Substitutions in a nanobody against a Kaistella DUF4907 domain-containing protein

The target is a DUF4907 domain-containing protein from an unclassified Kaistella, possibly a single domain of it: MKKILIITTIFLTVINCKKSENSENQISENEKNILLKKIGAEIIKPAFGGKIFGNLIVLQRNPSEIYVWTTLQEFYGENNVELGTGTSLPLRINLNGNPITEDNIVNIEKPGDGSLYGEDIKKLFPENLHKKIENLPSSKVLMQMTEDVKNHPIK

The starting nanobody, numbered sequentially along the chain like the target: QVQLVESGGGLVQAGDSLRLACAASGITSSILFEGWFRQAPGKEREYIARIEVGDGKTYYADSVKGRYTISRDNAKNTAYLQMNSLKPEDTANYYCAALLDLSTGGIRDLSAYWGQGTQVTVSS

Predicted structure:
Amino acid sequence: MKKILIITTIFLTVINCKKSENSENQISENEKNILLKKIGAEIIKPAFGGKIFGNLIVLQRNPSEIYVWTTLQEFYGENNVELGTGTSLPLRINLNGNPITEDNIVNIEKPGDGSLYGEDIKKLFPENLHKKIENLPSSKVLMQMTEDVKNHPIK
Amino acid sequence: QVQLVESGGGLVQAGDSLRLACAASGITSSILFEGWFRQAPGKEREYIARIEVGDGKTYYADSVKGRYTISRDNAKNTAYLQMNSLKPEDTANYYCAALLDLSTGGIRDLSAYWGQGTQVTVSS
């Protein structure tokens, strides 16, 4: 009888600890959709008359900005199966409110290409993200997000 | 500095054939595909065909399947569109397009490049 009560108490304590570990970098599904709509409109164009699909990984969220890695892909043609323009890159998104709304996204900053990329990562992103940004392109997480992007239409 | 230049357009009669060429120059990165699109007056641009550079696979819109053939000379970076059994509804400005992989430094970048277009007019 008394041993069952002790086991139940231990399980409840473990559950509560896991909740607190996951709270800092979460965005709601509505906030994610708002971000993806803005990112899709600004970062990529459907050059072949297709639809834009996209997803993101939150790297870090602060009160005045959020850092993400986004993958955006145009699919065009019959049944949206033809590969079009595409991009996958880290972004800094500046905010002036909470929760994230269309009205409180200030701007989106992206690193330059080629020789500018390394310097812009140092300029735009906090130092604690630099290794993660360097390693993400070869990760299973980003590879899975990229392969799954066709299931994520924007609007 | 990537440039696509179309040639081979003109005025022909229904039932005639034409061959379009798209010469690509200034290529510094991998071309993923070259393709053809067309735009008739007052209409949206329409996809018609593409050829994948890596494996040579070809794809066609239903509106042109069986009448058009796309091919590529990889040594010349030139794609060709053979258009047979032309109809008045094939009248359009024909654009070559290429998708290039410009990815560097951890950024993935698949970018589209377009030619200036070449007019094809099919009289009945």

Every structure and every effect on binding described here comes from computation, not from experiment.

Round 1. L110F changes a CDR3 leucine that packs against the target's Thr85 and Gly86 and makes a backbone-to-backbone hydrogen bond with Gly86. When L110F is modeled, the complex is about as stable as before, so the starting design remains the reference. Phe110 keeps those contacts and reaches the target's Leu83, while the binder's Arg108 now touches Gly86. This stretch of target strand apparently has room for a ring but offers little reward for it.

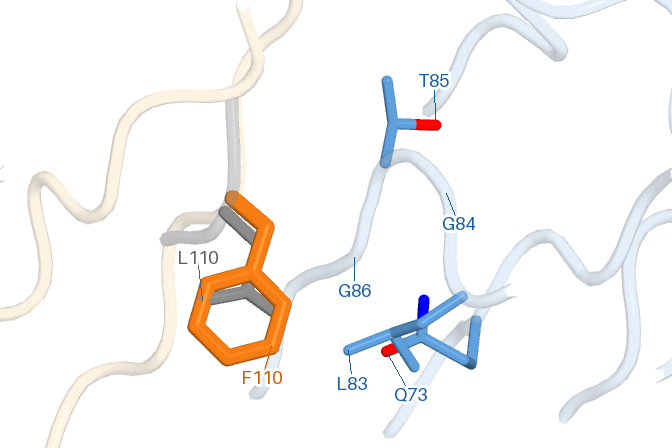
L110F beside the target's Leu83, Thr85 and Gly86, with the old side chain in gray, the new one in orange and target residues in blue. Each close-up shows one of several predicted models, with close polar atoms joined by dashes; some don't hold up in repeat predictions, and the text doesn't count them.

Round 2. R50H/I107W replaces CDR2's Arg50, which forms a salt bridge with the target's Glu82, and CDR3's Ile107, which lies against the target's Leu89 and Tyr117. What the pair does to predicted binding is weaken it sharply. His50 still touches and hydrogen-bonds to Glu82, but the salt bridge is gone. Trp107 keeps the isoleucine's partners and spreads onto the target's Gly112 and Asp113. Losing the positive charge beside Glu82 is a plausible cause, though the bulky tryptophan could also contribute.

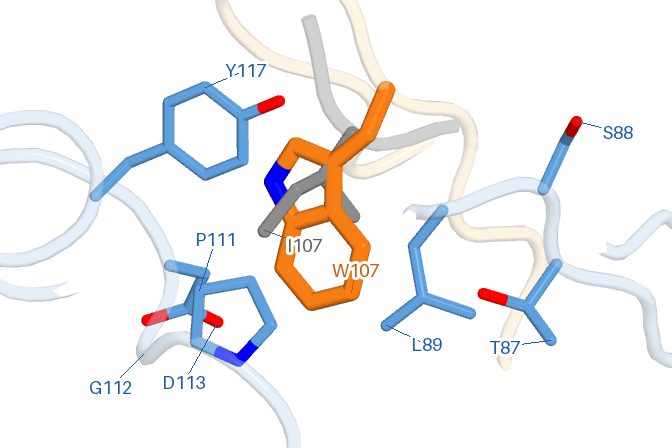
I107W with the target's Leu89, Gly112, Asp113 and Tyr117.

Round 3. G105R puts a long, charged side chain on a CDR3 glycine that only grazes the target's Tyr117. With G105R, predicted binding holds about steady, and the reference is unchanged. Arg105 brushes the target's Gly114, Tyr117 and Gly118 without forming a firm interaction. It probably stays mostly in solvent at the rim of the interface.

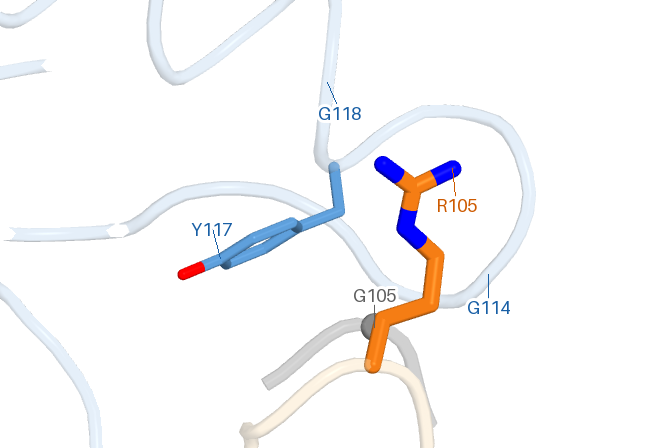
G105R near the target's Gly114, Tyr117 and Gly118.

Round 4. A112V enlarges a CDR3 alanine that sits against the target's Phe48. When A112V is modeled, the complex is strongly destabilized. The variant has no reliably predicted binding position, so its contacts cannot be read. A reasonable guess is that alanine's methyl group already fills the space beside the ring, leaving no room for a branched side chain.

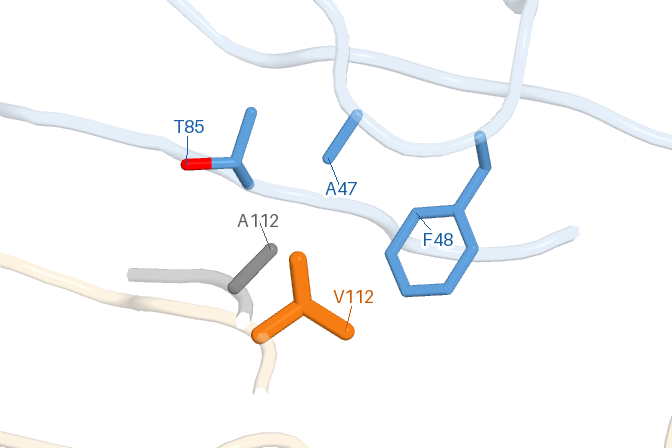
A112V with the target's Ala47, Phe48 and Thr85.

Round 5. L102V/R108Q alters two CDR3 residues. Leu102 has no lasting contact with the target, whereas Arg108 rests on the target's Thr87 and Ser88 and hydrogen-bonds to both through its backbone. What these substitutions do to predicted binding is strengthen it, and the variant becomes the reference. Val102 also stays off the target. Gln108 keeps the backbone bonds and the packing on Ser88, though not on Thr87, and the binder's Ile107 adds contact with the target's Asp113. The hydrogen bonds evidently do not need arginine. The loop may settle better, but the gain cannot be assigned to either substitution.

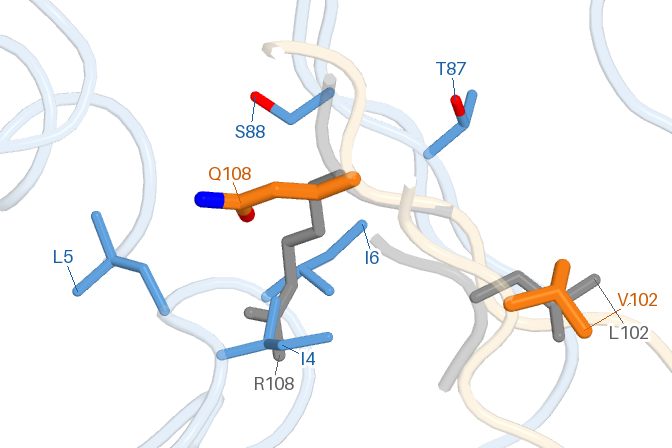
R108Q and L102V with the target's Thr87, Ser88 and residues Ile4 to Ile6.

Round 6. L110F/S111H changes Leu110, which lies on the target's Thr85 and Gly86, and its CDR3 neighbor Ser111, which has no consistent target contact. With this pair, predicted binding weakens, and neither substitution is kept. Phe110 makes the same contacts as in round 1, His111 finds no partner, and the binder's Leu99 picks up the target's Thr85. These contacts do not explain the loss. Since L110F alone was neutral, suspicion falls on the histidine, although the reference has changed since that test.

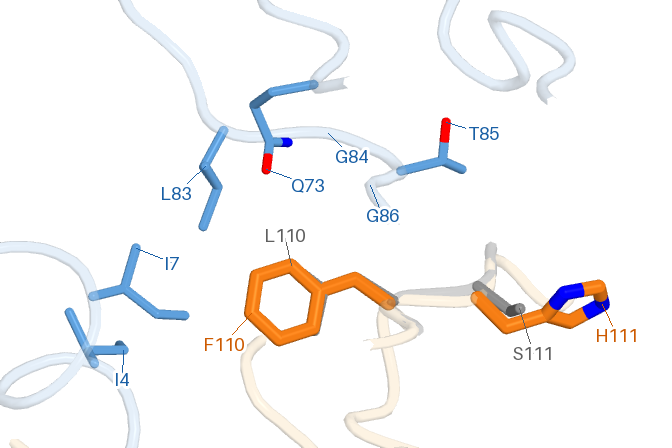
L110F and S111H with the target's Gln73, Leu83, Thr85 and Gly86.

Round 7. L110I swaps the same leucine, over the target's Thr85 and Gly86, for its isomer. When L110I is modeled, the complex is much less stable. Ile110 keeps its backbone bond and packing with Gly86 but loses Thr85, and the binder's framework Tyr47 stops packing on the target's Glu82. Isoleucine branches closer to the backbone than leucine, so it probably covers this strand less well. Equal size and hydrophobicity do not guarantee an equal fit.

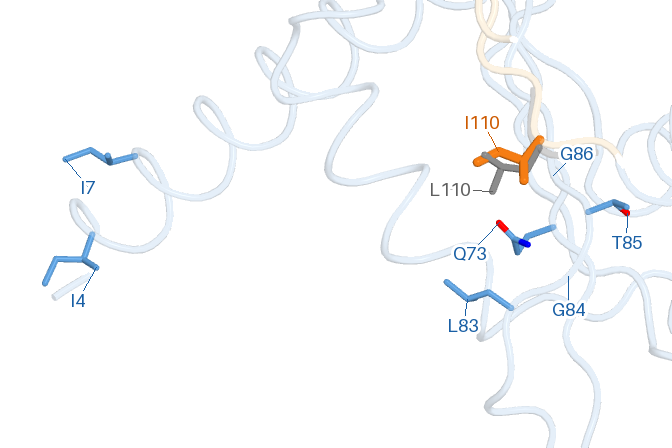
L110I with the target's Gln73 and residues Leu83 to Gly86.

Round 8. F33A removes a CDR1 ring that packs against the target's Phe48 and Tyr76. What F33A does to predicted binding is strengthen it, making this the new reference. Ala33 has no persistent target contact, but other binder residues gain some: Tyr47 hydrogen-bonds to the target's Glu82, while Arg50 hydrogen-bonds to Tyr76 and packs on Glu82. The phenylalanine may have been crowding this patch and holding the polar groups apart. A residue that touches the target is not necessarily helping.

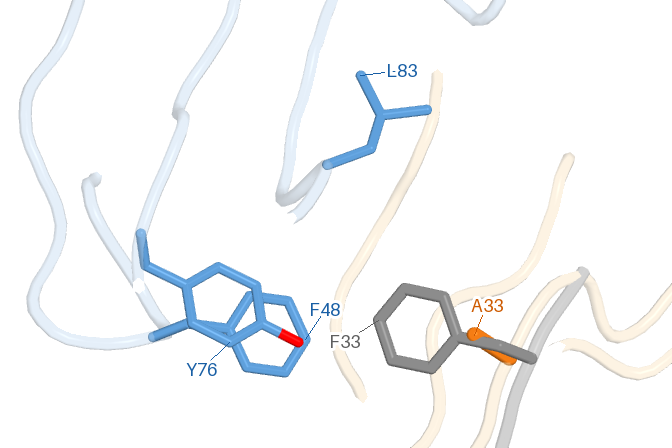
F33A with the target's Phe48, Tyr76 and Leu83.

Round 9. R50L/L110I changes two well-connected residues. Arg50 now packs on the target's Glu82 and Leu83, forms the Glu82 salt bridge, and hydrogen-bonds to Tyr76 and the Leu83 backbone. Leu110 covers the target's Leu83, Thr85 and Gly86. With both substitutions, predicted binding weakens greatly. Leu50 only packs on Tyr76 and Leu83, and Ile110 keeps just its backbone bond. The binder's Tyr47 and Tyr59 lose Glu82, with Tyr59 shifting to Val81 and Leu83, and the binder's Glu52 also meets Leu83. L110I was already costly alone, so the share due to R50L is uncertain, but leucine cannot supply arginine's polar interactions.

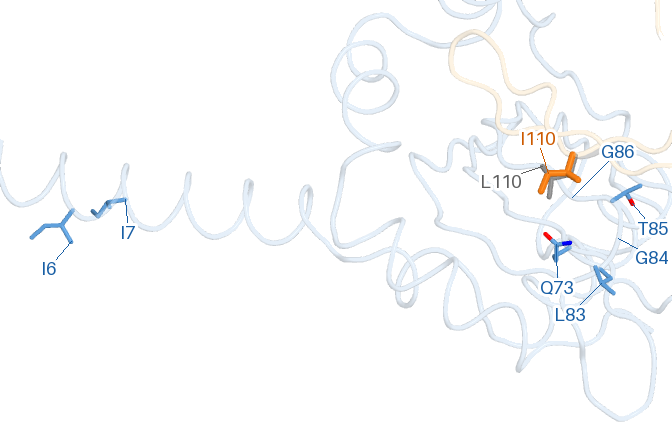
L110I with the target's Leu83, Gly84, Thr85 and Gly86.

Round 10. L99F/G106F introduces two rings into CDR3. Leu99 nestles against the target's Phe48, Leu83 and Gly84, while Gly106 lightly touches its Trp69, Ser88, Tyr117 and Pro137. When the pair is modeled, the complex is heavily destabilized, and no trustworthy arrangement of the two proteins emerges. Phe99 might overfill a snug site, or the loop might need glycine's flexibility at 106, but this round cannot distinguish the two.

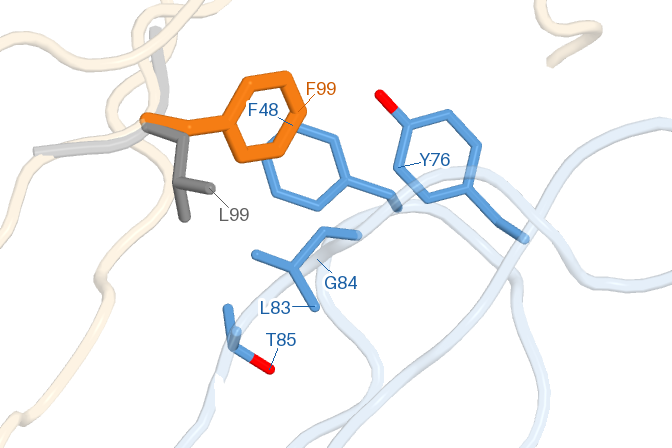
L99F, with the variant laid onto the earlier design's pose, beside the target's Phe48, Tyr76, Leu83 and Gly84.

Round 11. A97L enlarges an alanine at the base of CDR3 that touches the target's Phe48. What A97L does to predicted binding is weaken it severely. Leu97 still meets Phe48, but the binder's Trp114 loses that ring, Leu110 loses the target's Leu83, and Arg50 no longer packs on Glu82. The extra bulk seems to wedge the surfaces apart, echoing A112V beside the same phenylalanine.

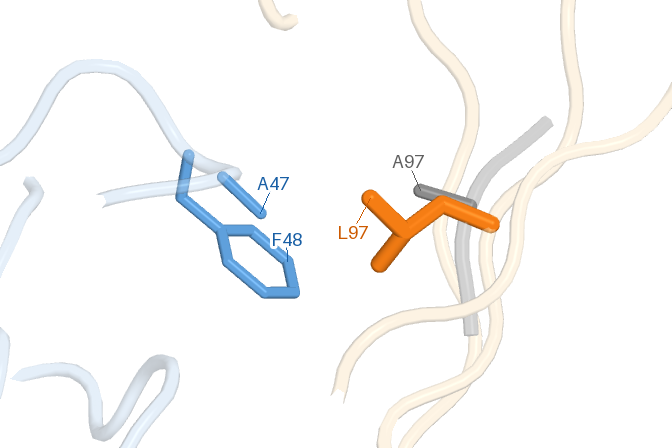
A97L with the target's Ala47 and Phe48.

Round 12. L32D/L110H replaces CDR1's Leu32, which makes no regular target contact, and Leu110, which spans the target's Leu83, Thr85 and Gly86. With these substitutions, predicted binding falls steeply. Asp32 stays off the target, and His110 retains the backbone bond to Gly86 but none of the packing. A polar ring is probably a poor cover for this strand, though the new charge in CDR1 may carry its own cost.

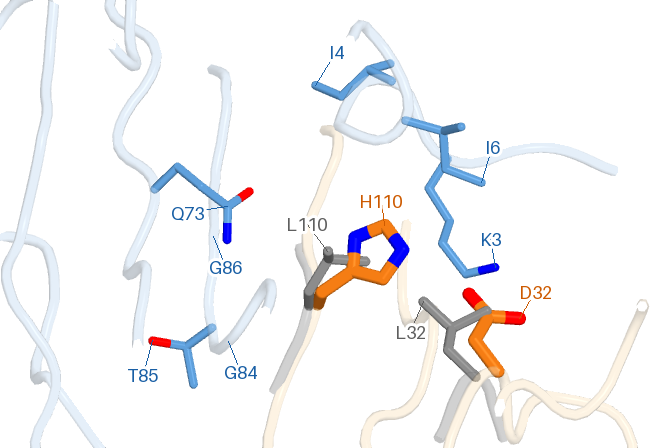
L110H and L32D with the target's Gln73, Gly84, Thr85 and Gly86.

Round 13. D101G/L110Y removes a CDR3 aspartate with no stable target contact and puts tyrosine in place of Leu110 on the target's Leu83, Thr85 and Gly86. When the pair is modeled, the complex is greatly destabilized, and the nanobody cannot be placed with confidence. Phenylalanine was tolerated at 110 in the starting design, so ring size alone is an unlikely explanation. Tyrosine's hydroxyl may fit badly, or Gly101 may loosen the loop.

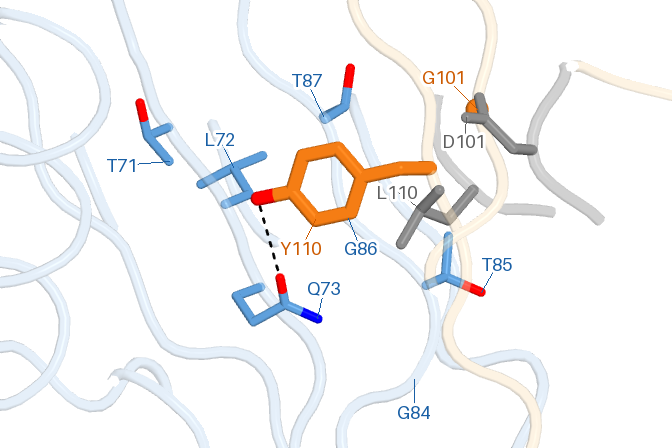
L110Y and D101G with the target's Gln73, Thr85, Gly86 and Thr87.

Round 14. D101Y/L110M varies the same positions, the noncontacting Asp101 and the strand-covering Leu110. What this combination does to predicted binding is weaken it drastically. Tyr101 does not engage the target. Met110 keeps Thr85 and the backbone bond to Gly86 but no longer packs on Leu83 or Gly86. The binder's Asp109 gains a hydrogen bond to the target's Thr87, while Gln108 loses its bond to Thr87 and its packing on Ser88. CDR3 appears to shift along the strand, and either substitution could be responsible.

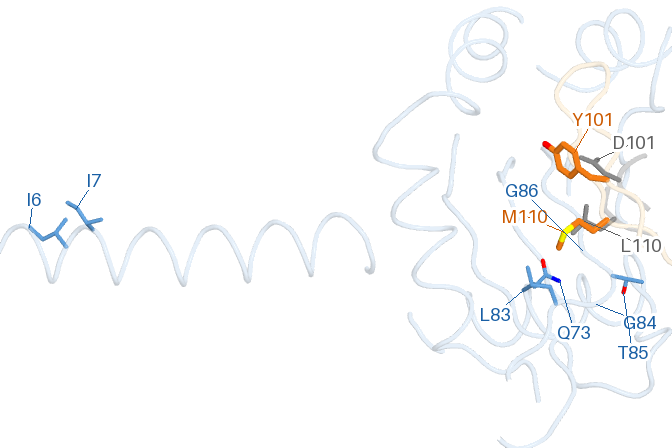
L110M and D101Y with the target's Leu83, Thr85 and Gly86.

Round 15. Y59R replaces a CDR2 tyrosine that leans on the target's Glu82. With Y59R, predicted binding improves, and the variant becomes the reference. Arg59 preserves the packing and adds a salt bridge to Glu82, alongside that of Arg50. Charge complementarity is the likely reason, particularly as the binder's own Glu52 lies close to this acidic side chain.

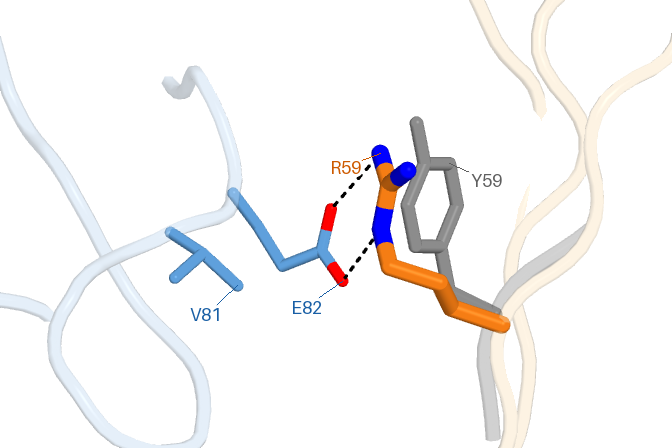
Y59R with the target's Val81 and Glu82.

The best design carries F33A/Y59R/L102V/R108Q. It has a confidently modeled interface and is predicted to bind far better than the starting nanobody.

Its sequence is: QVQLVESGGGLVQAGDSLRLACAASGITSSILAEGWFRQAPGKEREYIARIEVGDGKTRYADSVKGRYTISRDNAKNTAYLQMNSLKPEDTANYYCAALLDVSTGGIQDLSAYWGQGTQVTVSS

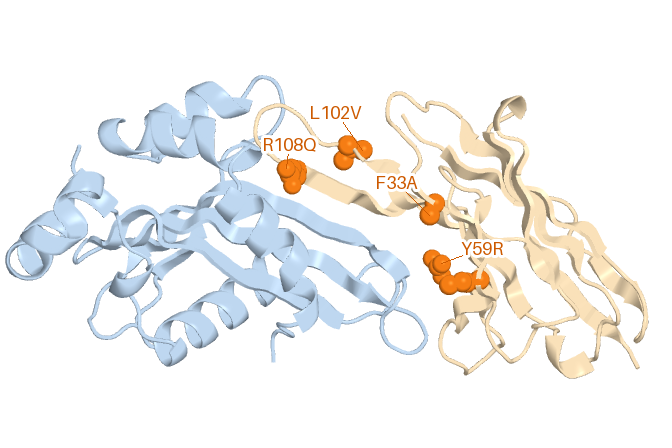
The whole final complex, with the target in pale blue, the binder in pale orange and side chains that differ from the start as orange spheres.

The predictions favor positive, hydrogen-bonding side chains around the target's Glu82: arginine at binder positions 50 and 59, supported by Tyr47. Both variants lacking Arg50 fared much worse, although each carried a second substitution. The binder's Glu52 and Asp62 remain near the target's Glu82 and Glu78, respectively, and relieving those like-charge pairings is untested.

Around the target's Phe48, the predictions favor a close hydrophobic fit without added bulk. The binder's Phe37, Leu99 and Trp114 pack on the ring, while positions 97 and 112 do best as alanine, and alanine beats phenylalanine at 33.

Along the target strand from Leu83 to Leu89, the models favor CDR3 backbone hydrogen bonds from positions 108 and 110, with Ile107 against the target's Leu89, Asp113 and Tyr117. Glutamine serves at 108, and leucine is the safest choice at 110. Phenylalanine there brought no gain, isoleucine is one to avoid, and histidine, tyrosine and methionine appeared only in pairs with much weaker predicted binding.